# Mutating a nanobody against a DUF4936 domain-containing protein

The target was a DUF4936 domain-containing protein from Pseudomonadota: MTVRIDYFVYYRIEAGREAELLAALATMQASLHAATGIAGRVRRRLDDPSTWMESYEGVSDQYEFEIELGSHAFRHGLYELLAEGSRRHMERFRAPG

The starting binder was a nanobody (VHH): QLQLVESGGGLVQAGGSMRLSCAASGTLIDVIVGWHRQAPGKQRELVAKIWGGLTSVDDSVKGRFTISRDNTKNTVYLQMNSLKVEDTAVYYCAAQDLGFGSKKYWGQGTQVTVSS

Here is the predicted structure of the unmutated complex.
Amino acid sequence: MTVRIDYFVYYRIEAGREAELLAALATMQASLHAATGIAGRVRRRLDDPSTWMESYEGVSDQYEFEIELGSHAFRHGLYELLAEGSRRHMERFRAPG
Amino acid sequence: QLQLVESGGGLVQAGGSMRLSCAASGTLIDVIVGWHRQAPGKQRELVAKIWGGLTSVDDSVKGRFTISRDNTKNTVYLQMNSLKVEDTAVYYCAAQDLGFGSKKYWGQGTQVTVSS
Repeated sequence: MTVRIDYFVYYRIEAGREAELLAALATMQASLHAATGIAGRVRRRLDDPSTWMESYEGVSDQYEFEIELGSHAFRHGLYELLAEGSRRHMERFRAPG
Repeated sequence: QLQLVESGGGLVQAGGSMRLSCAASGTLIDVIVGWHRQAPGKQRELVAKIWGGLTSVDDSVKGRFTISRDNTKNTVYLQMNSLKVEDTAVYYCAAQDLGFGSKKYWGQGTQVTVSS
């Protein structure tokens, strides 16, 4: 029985950098998918548009995925886009079944 | 409040080498340090960055520039080899302290001039 993990990563972005974020996420998530086989998604918080969320579902190799996620976020400039006072927060959930 | 002091810039002939240093007033643990450059009339661009054991170098200088750090001296280096006239710019050290709200710090810059 293989445990599957869903990852949700959220943070605030500096005002005016939304297009830059979307471009960086497109390239980062494509590169991460090529390395891990895990497709990412992007959502914006409805009640606070400065807050963004990435999701990555169905991960079976937790250790390898977390290393790849961190290195790809660094390489593709996601930390540089963070609003002052914000961090990349990660929540991990078991997939049902 | 992290202070950054760049050094090592100057005049060099094309094909030559130069090493820039960025000395920080405090620890660089959990800090992304990058070198940026700005040529006259151009936007500032990231050249290379380092975070722990991870490095990233812009494609335009890959194979010629290397970023490294010495944690005992809180110093990050940019080794620039095979310099071209196009590398002429003011080079800035920048730091992003991920431990303290992602606060960003910039050095004053050091001029690199590559003559043909």

All structures were modeled, so every effect on binding is a prediction rather than a measurement. Residues are numbered sequentially along each chain, not by an antibody scheme.

The site on the target had a helical part, including Ser71, Phe74, Arg75, Tyr79 and Glu80, and a loop part, comprising Arg17 and Leu82 through Arg87. The binder's CDR2 loop lay around Phe74, its CDR1 touched Phe74 and Tyr79, and its CDR3 reached from Tyr79 to the target's loops. Each round mutated the template, meaning the best design so far, and was compared with it.

1. T55R replaced a CDR2 threonine that only grazed target Phe74. The predicted outcome was essentially no change in affinity, and the template was retained. Arg55 made equally little contact with the ring, which suggested that this position lay at the rim, with room for a long, charged side chain.

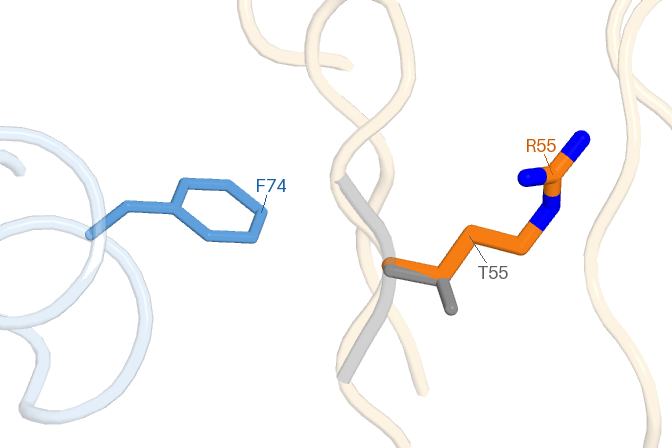
T55R near target Phe74, with the old side chain in gray, the new one in orange and the target in blue. The close-ups each come from a single predicted structure, whose polar contacts are dashed; the discussion ignores those that don't recur across predictions.

2. G101K altered a CDR3 glycine whose backbone hydrogen-bonded to that of target Gly85. Grafting it onto the template greatly loosened the predicted grip, and it was dropped. The variant could not be placed reliably on the target, so its contacts were unknown. A long, charged side chain may have been hard to fit where the two backbones met.

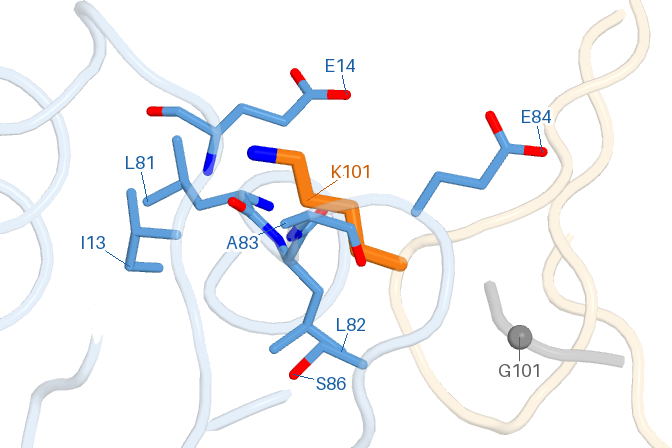
G101K laid onto the template's pose, with target Ile13, Glu14, Leu81 through Glu84, and Ser86.

3. G101A added just a methyl group to the same glycine opposite target Gly85. It left the modeled hold about as it was, and the template kept glycine. Ala101 merely brushed Gly85, without the hydrogen bond, implying that this bond contributed little and that a small side chain was tolerable.

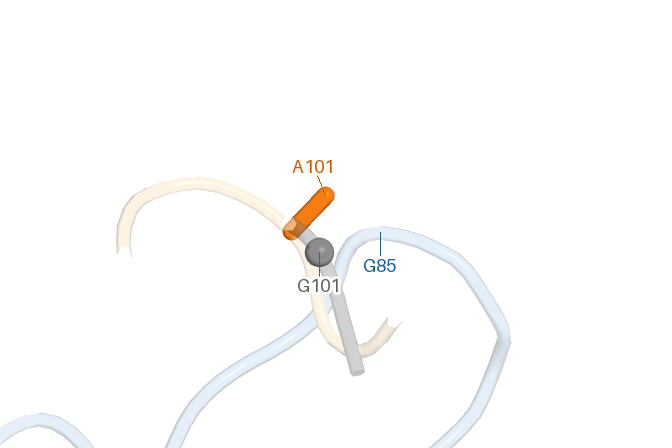
G101A beside target Gly85.

4. V57Y/Q96L changed Val57 in CDR2, which had no consistent target contact, and Gln96 in CDR3, which hydrogen-bonded to the backbone of target Tyr79. The variant was expected to bind more strongly and became the template. Tyr57 found no steady partner, whereas Leu96 packed against target Tyr79 and Glu80. Nonpolar packing beside an aromatic ring was the likelier source of the gain, but neither mutation was tried alone.

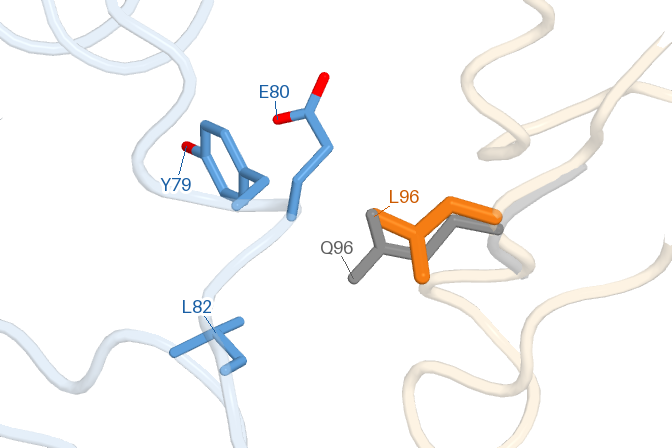
Q96L with target Tyr79, Glu80 and Leu82.

5. S102R replaced a CDR3 serine that, in this template, rested against target Leu82 and hydrogen-bonded to the backbone of Ser86. The computed verdict was much weaker binding, so serine stayed. Arg102 packed against target Leu82 and Glu84 and bonded to the Leu82 backbone instead, but it lay near the positive charge of target Arg17. Elsewhere, binder Ser56 lost contact with target Phe74, and binder Lys103 with target Glu84. Charge repulsion and a disturbed fit probably both contributed.

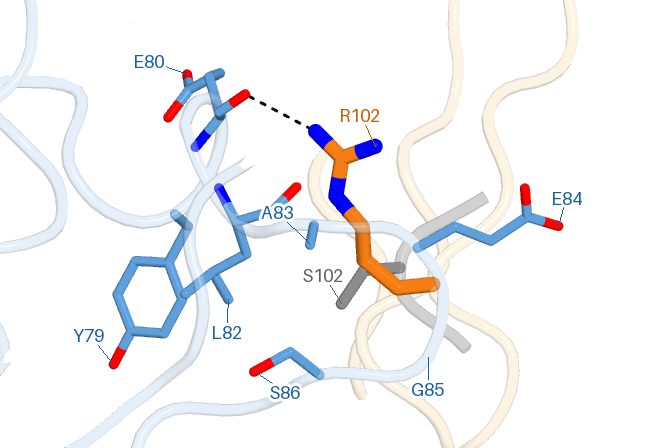
S102R with target Tyr79, Glu80 and Leu82 through Ser86.

6. S56V changed a CDR2 serine lying against target Phe74. The variant was predicted to be a better binder and became the template. Val56 kept that contact and also reached target Arg75. Its two methyl groups probably suited the aromatic ring and the hydrocarbon stem of the arginine better than a hydroxyl had.

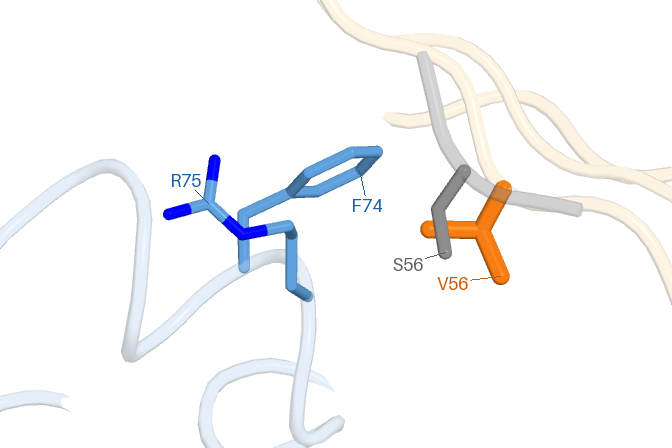
S56V with target Phe74 and Arg75.

7. K49M replaced a CDR2 lysine that packed against target Phe74, hydrogen-bonded to its backbone and formed a salt bridge with target Glu80. The predicted outcome was a large loss of affinity, and lysine was retained. No dependable model of the complex emerged. Methionine resembles the stem of lysine but lacks its charged amino group, so the two polar interactions were probably what made Lys49 important.

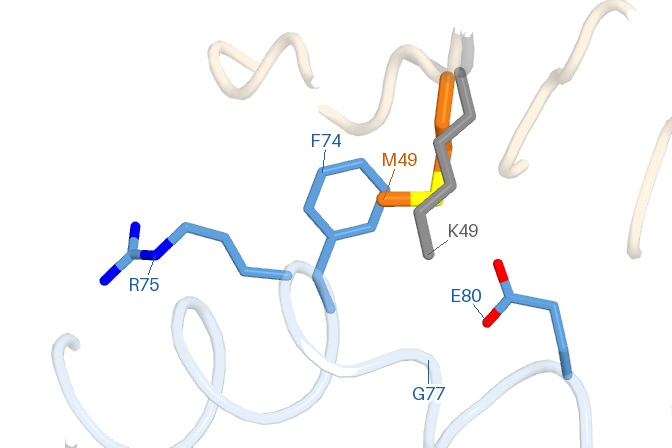
K49M laid onto the template's pose, with target Phe74, Arg75, Gly77 and Glu80.

8. L54R exchanged a CDR2 leucine nestled against target Ser71 and Phe74. Introducing it into the template loosened the modeled grip, and it was set aside. Arg54 touched both residues and even added a hydrogen bond to Ser71. That bond, formed in competition with water, may not have repaid the loss of leucine's compact nonpolar surface.

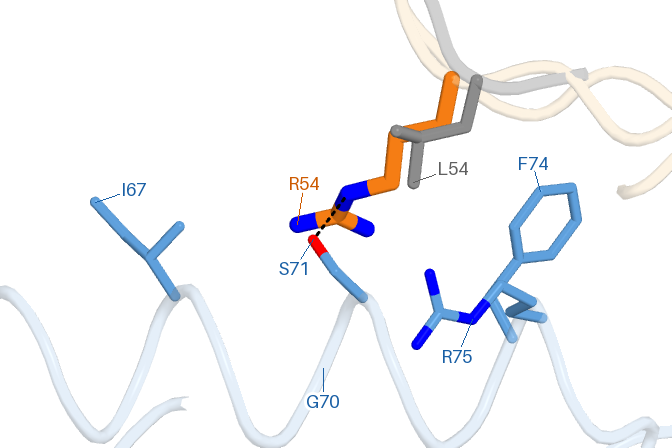
L54R with target Ile67, Gly70, Ser71, Phe74 and Arg75.

9. K104R altered a CDR3 lysine that hydrogen-bonded to the backbone of target Glu80 and sat near the like charge of target Arg17. It left the predicted hold tighter and was carried forward. Arg104 remained near Arg17 but bonded to the backbones of both Glu80 and Leu82. Its broad guanidinium group can bridge two carbonyls, which probably explained a gain made without changing the charge.

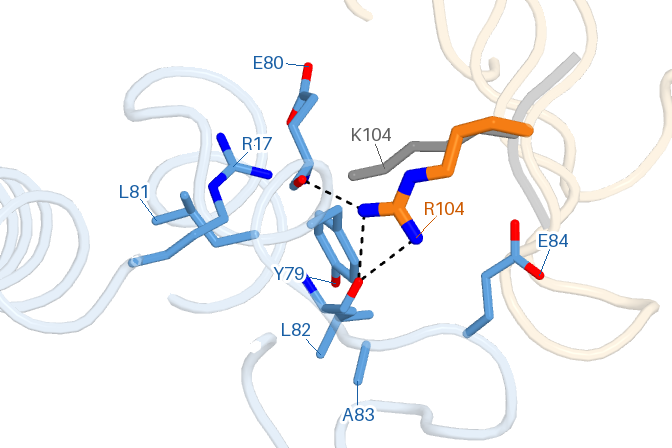
K104R with target Arg17 and Tyr79 through Glu84.

10. I50F/W51F changed two CDR2 neighbors: Ile50 skimmed target Phe74, while Trp51 packed against both Phe74 and Tyr79. The variant was expected to bind far more weakly than the template and was discarded. Phe50 remained marginal, and Phe51 kept Phe74 but lost Tyr79. The smaller ring apparently could not span both target aromatics, although the added bulk at position 50 may also have been costly.

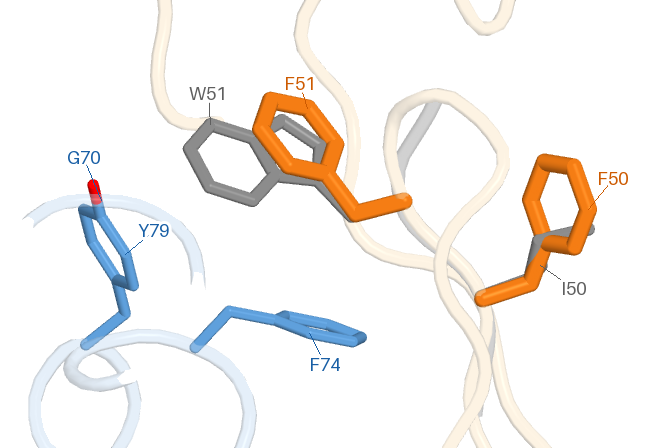
I50F/W51F with target Gly70, Phe74 and Tyr79.

11. G101T returned to the glycine paired with the backbone of target Gly85. The computed verdict was weaker binding, and glycine stayed. Thr101 preserved the hydrogen bond, so the contacts did not explain the loss. With alanine tolerated and lysine strongly disfavored, the series suggested a penalty that grew with side-chain size.

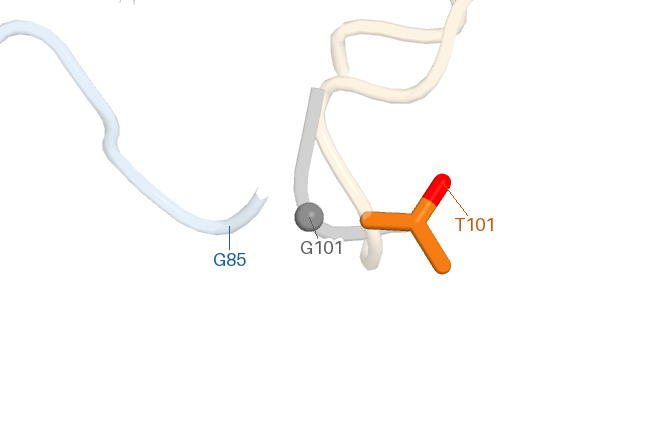
G101T beside target Gly85.

12. G53S/S102N changed Gly53 in CDR2, which had no lasting target contact, and Ser102, which touched target Leu82 and bonded to the Ser86 backbone. The variant was predicted to be a poorer binder, and neither mutation was kept. Ser53 gained no stable contact, while Asn102 stayed against Leu82 but lost the Ser86 bond. That loss was a plausible cause, though this round could not separate the two mutations.

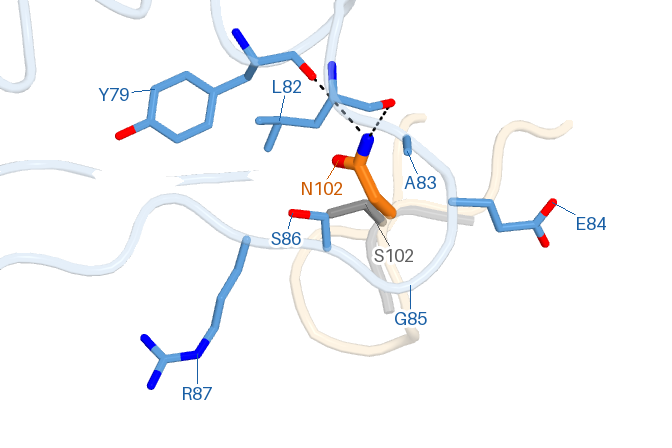
S102N in the double mutant, with target Tyr79 and Leu82 through Arg87.

13. S102N alone replaced the serine that engaged target Leu82 and Ser86. The predicted outcome was a loss of affinity, leaving the template unchanged. Asn102 touched Leu82 and bonded to the backbone of target Tyr79, and binder Lys103 gained a salt bridge with target Glu84. These additions apparently did not compensate. Every replacement at position 102 had lost the Ser86 bond, suggesting that serine's short hydroxyl side chain fitted this loop particularly well.

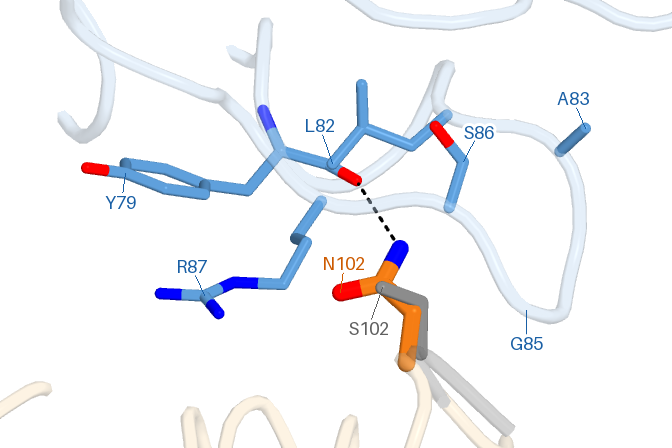
S102N alone, with target Tyr79, Leu82, Ala83 and Gly85 through Arg87.

14. L54Y put an aromatic ring in place of the leucine against target Ser71 and Phe74. Grafting it onto the template weakened the predicted grip, so leucine remained. Tyr54 had the same two partners, leaving no lost contact to account for the result. A larger, flat side chain may simply have matched the surface less closely.

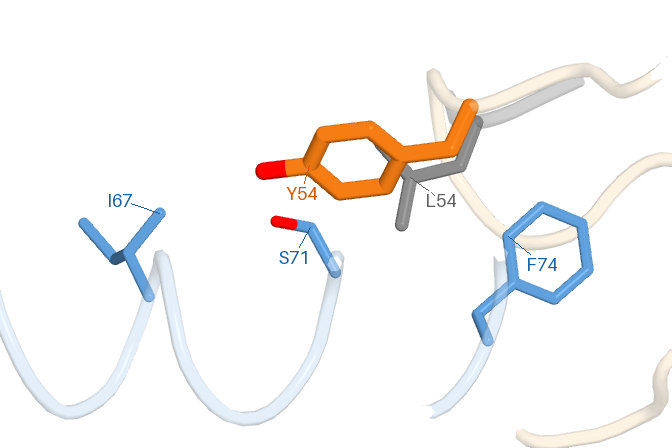
L54Y with target Ile67, Ser71 and Phe74.

15. I50T replaced the CDR2 isoleucine that scarcely reached target Phe74. It left the modeled hold looser and was not adopted. Thr50 was just as peripheral, so the contacts offered no explanation. Isoleucine may have supported the binder's own structure between Lys49 and Trp51.

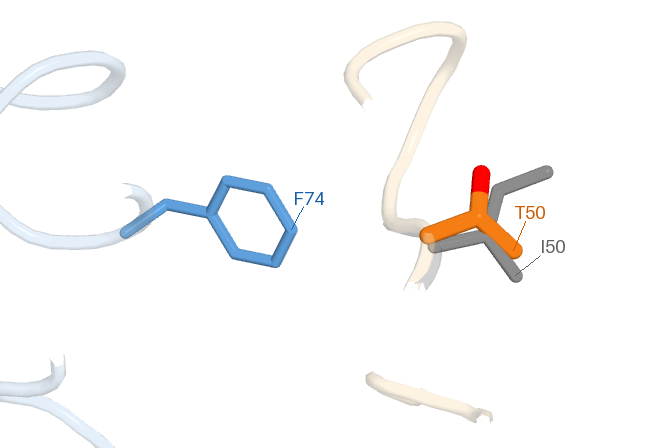
I50T near target Phe74.

16. L54I exchanged the leucine against target Ser71 and Phe74 for its isomer. The variant was expected to bind more weakly, and the template stood. Ile54 kept both contacts and added target Arg75. Since arginine, tyrosine and isoleucine had all fallen short, this position seemed to depend on the shape of leucine, and hydrophobicity alone was apparently not enough.

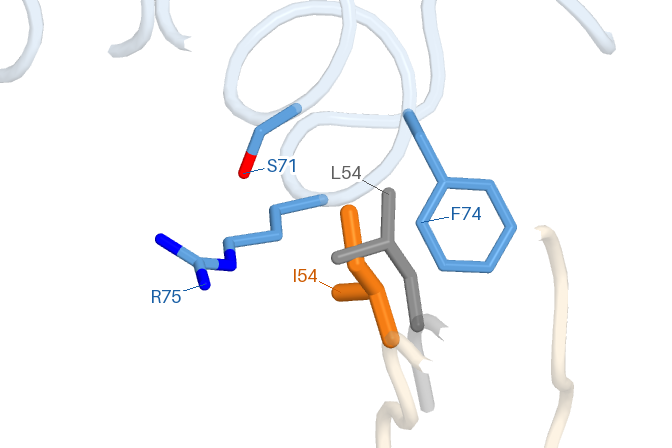
L54I with target Ser71, Phe74 and Arg75.

The best design overall was the template established in round 9, carrying S56V/V57Y/Q96L/K104R. It was predicted to bind far better than the starting design, and its interface was modeled with confidence.

Its sequence was: QLQLVESGGGLVQAGGSMRLSCAASGTLIDVIVGWHRQAPGKQRELVAKIWGGLTVYDDSVKGRFTISRDNTKNTVYLQMNSLKVEDTAVYYCAALDLGFGSKRYWGQGTQVTVSS

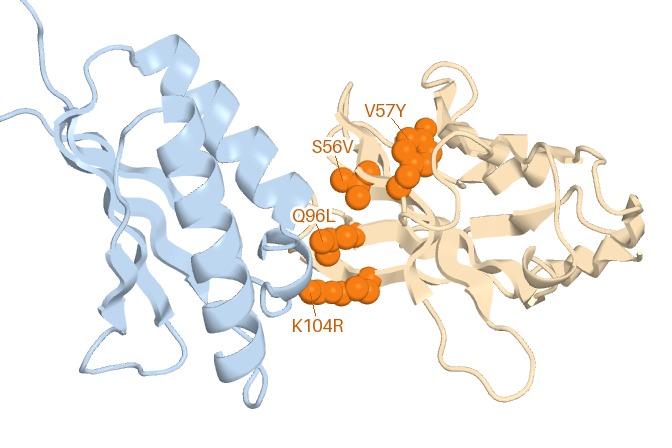
The whole final complex, with the target in pale blue, the binder in pale orange and the side chains that differ from the start as orange spheres.

Against this target, the predictions favored a nonpolar cover over Phe74 and Tyr79. Binder Ile32 and Trp51 spanned both residues, Leu54 and Val56 lay against Phe74, and Leu96 and Leu98 against Tyr79. Single mutations supported leucine at 54 and valine at 56. The case for Trp51 and Leu96 rested on double mutants, and Ile32 and Leu98 were never varied.

Around this patch, the predictions favored precisely placed polar groups on the binder: lysine at 49 for target Glu80 and the Phe74 backbone, serine at 102 for the Ser86 backbone, and arginine at 104 for the backbones of Glu80 and Leu82. They disfavored removing the charge at binder position 49, replacing Ile50, going beyond alanine in size at 101, and enlarging Ser102, especially with a positive charge near target Arg17. At positions 54 and 102, they favored keeping the existing side chain even when a replacement offered new contacts.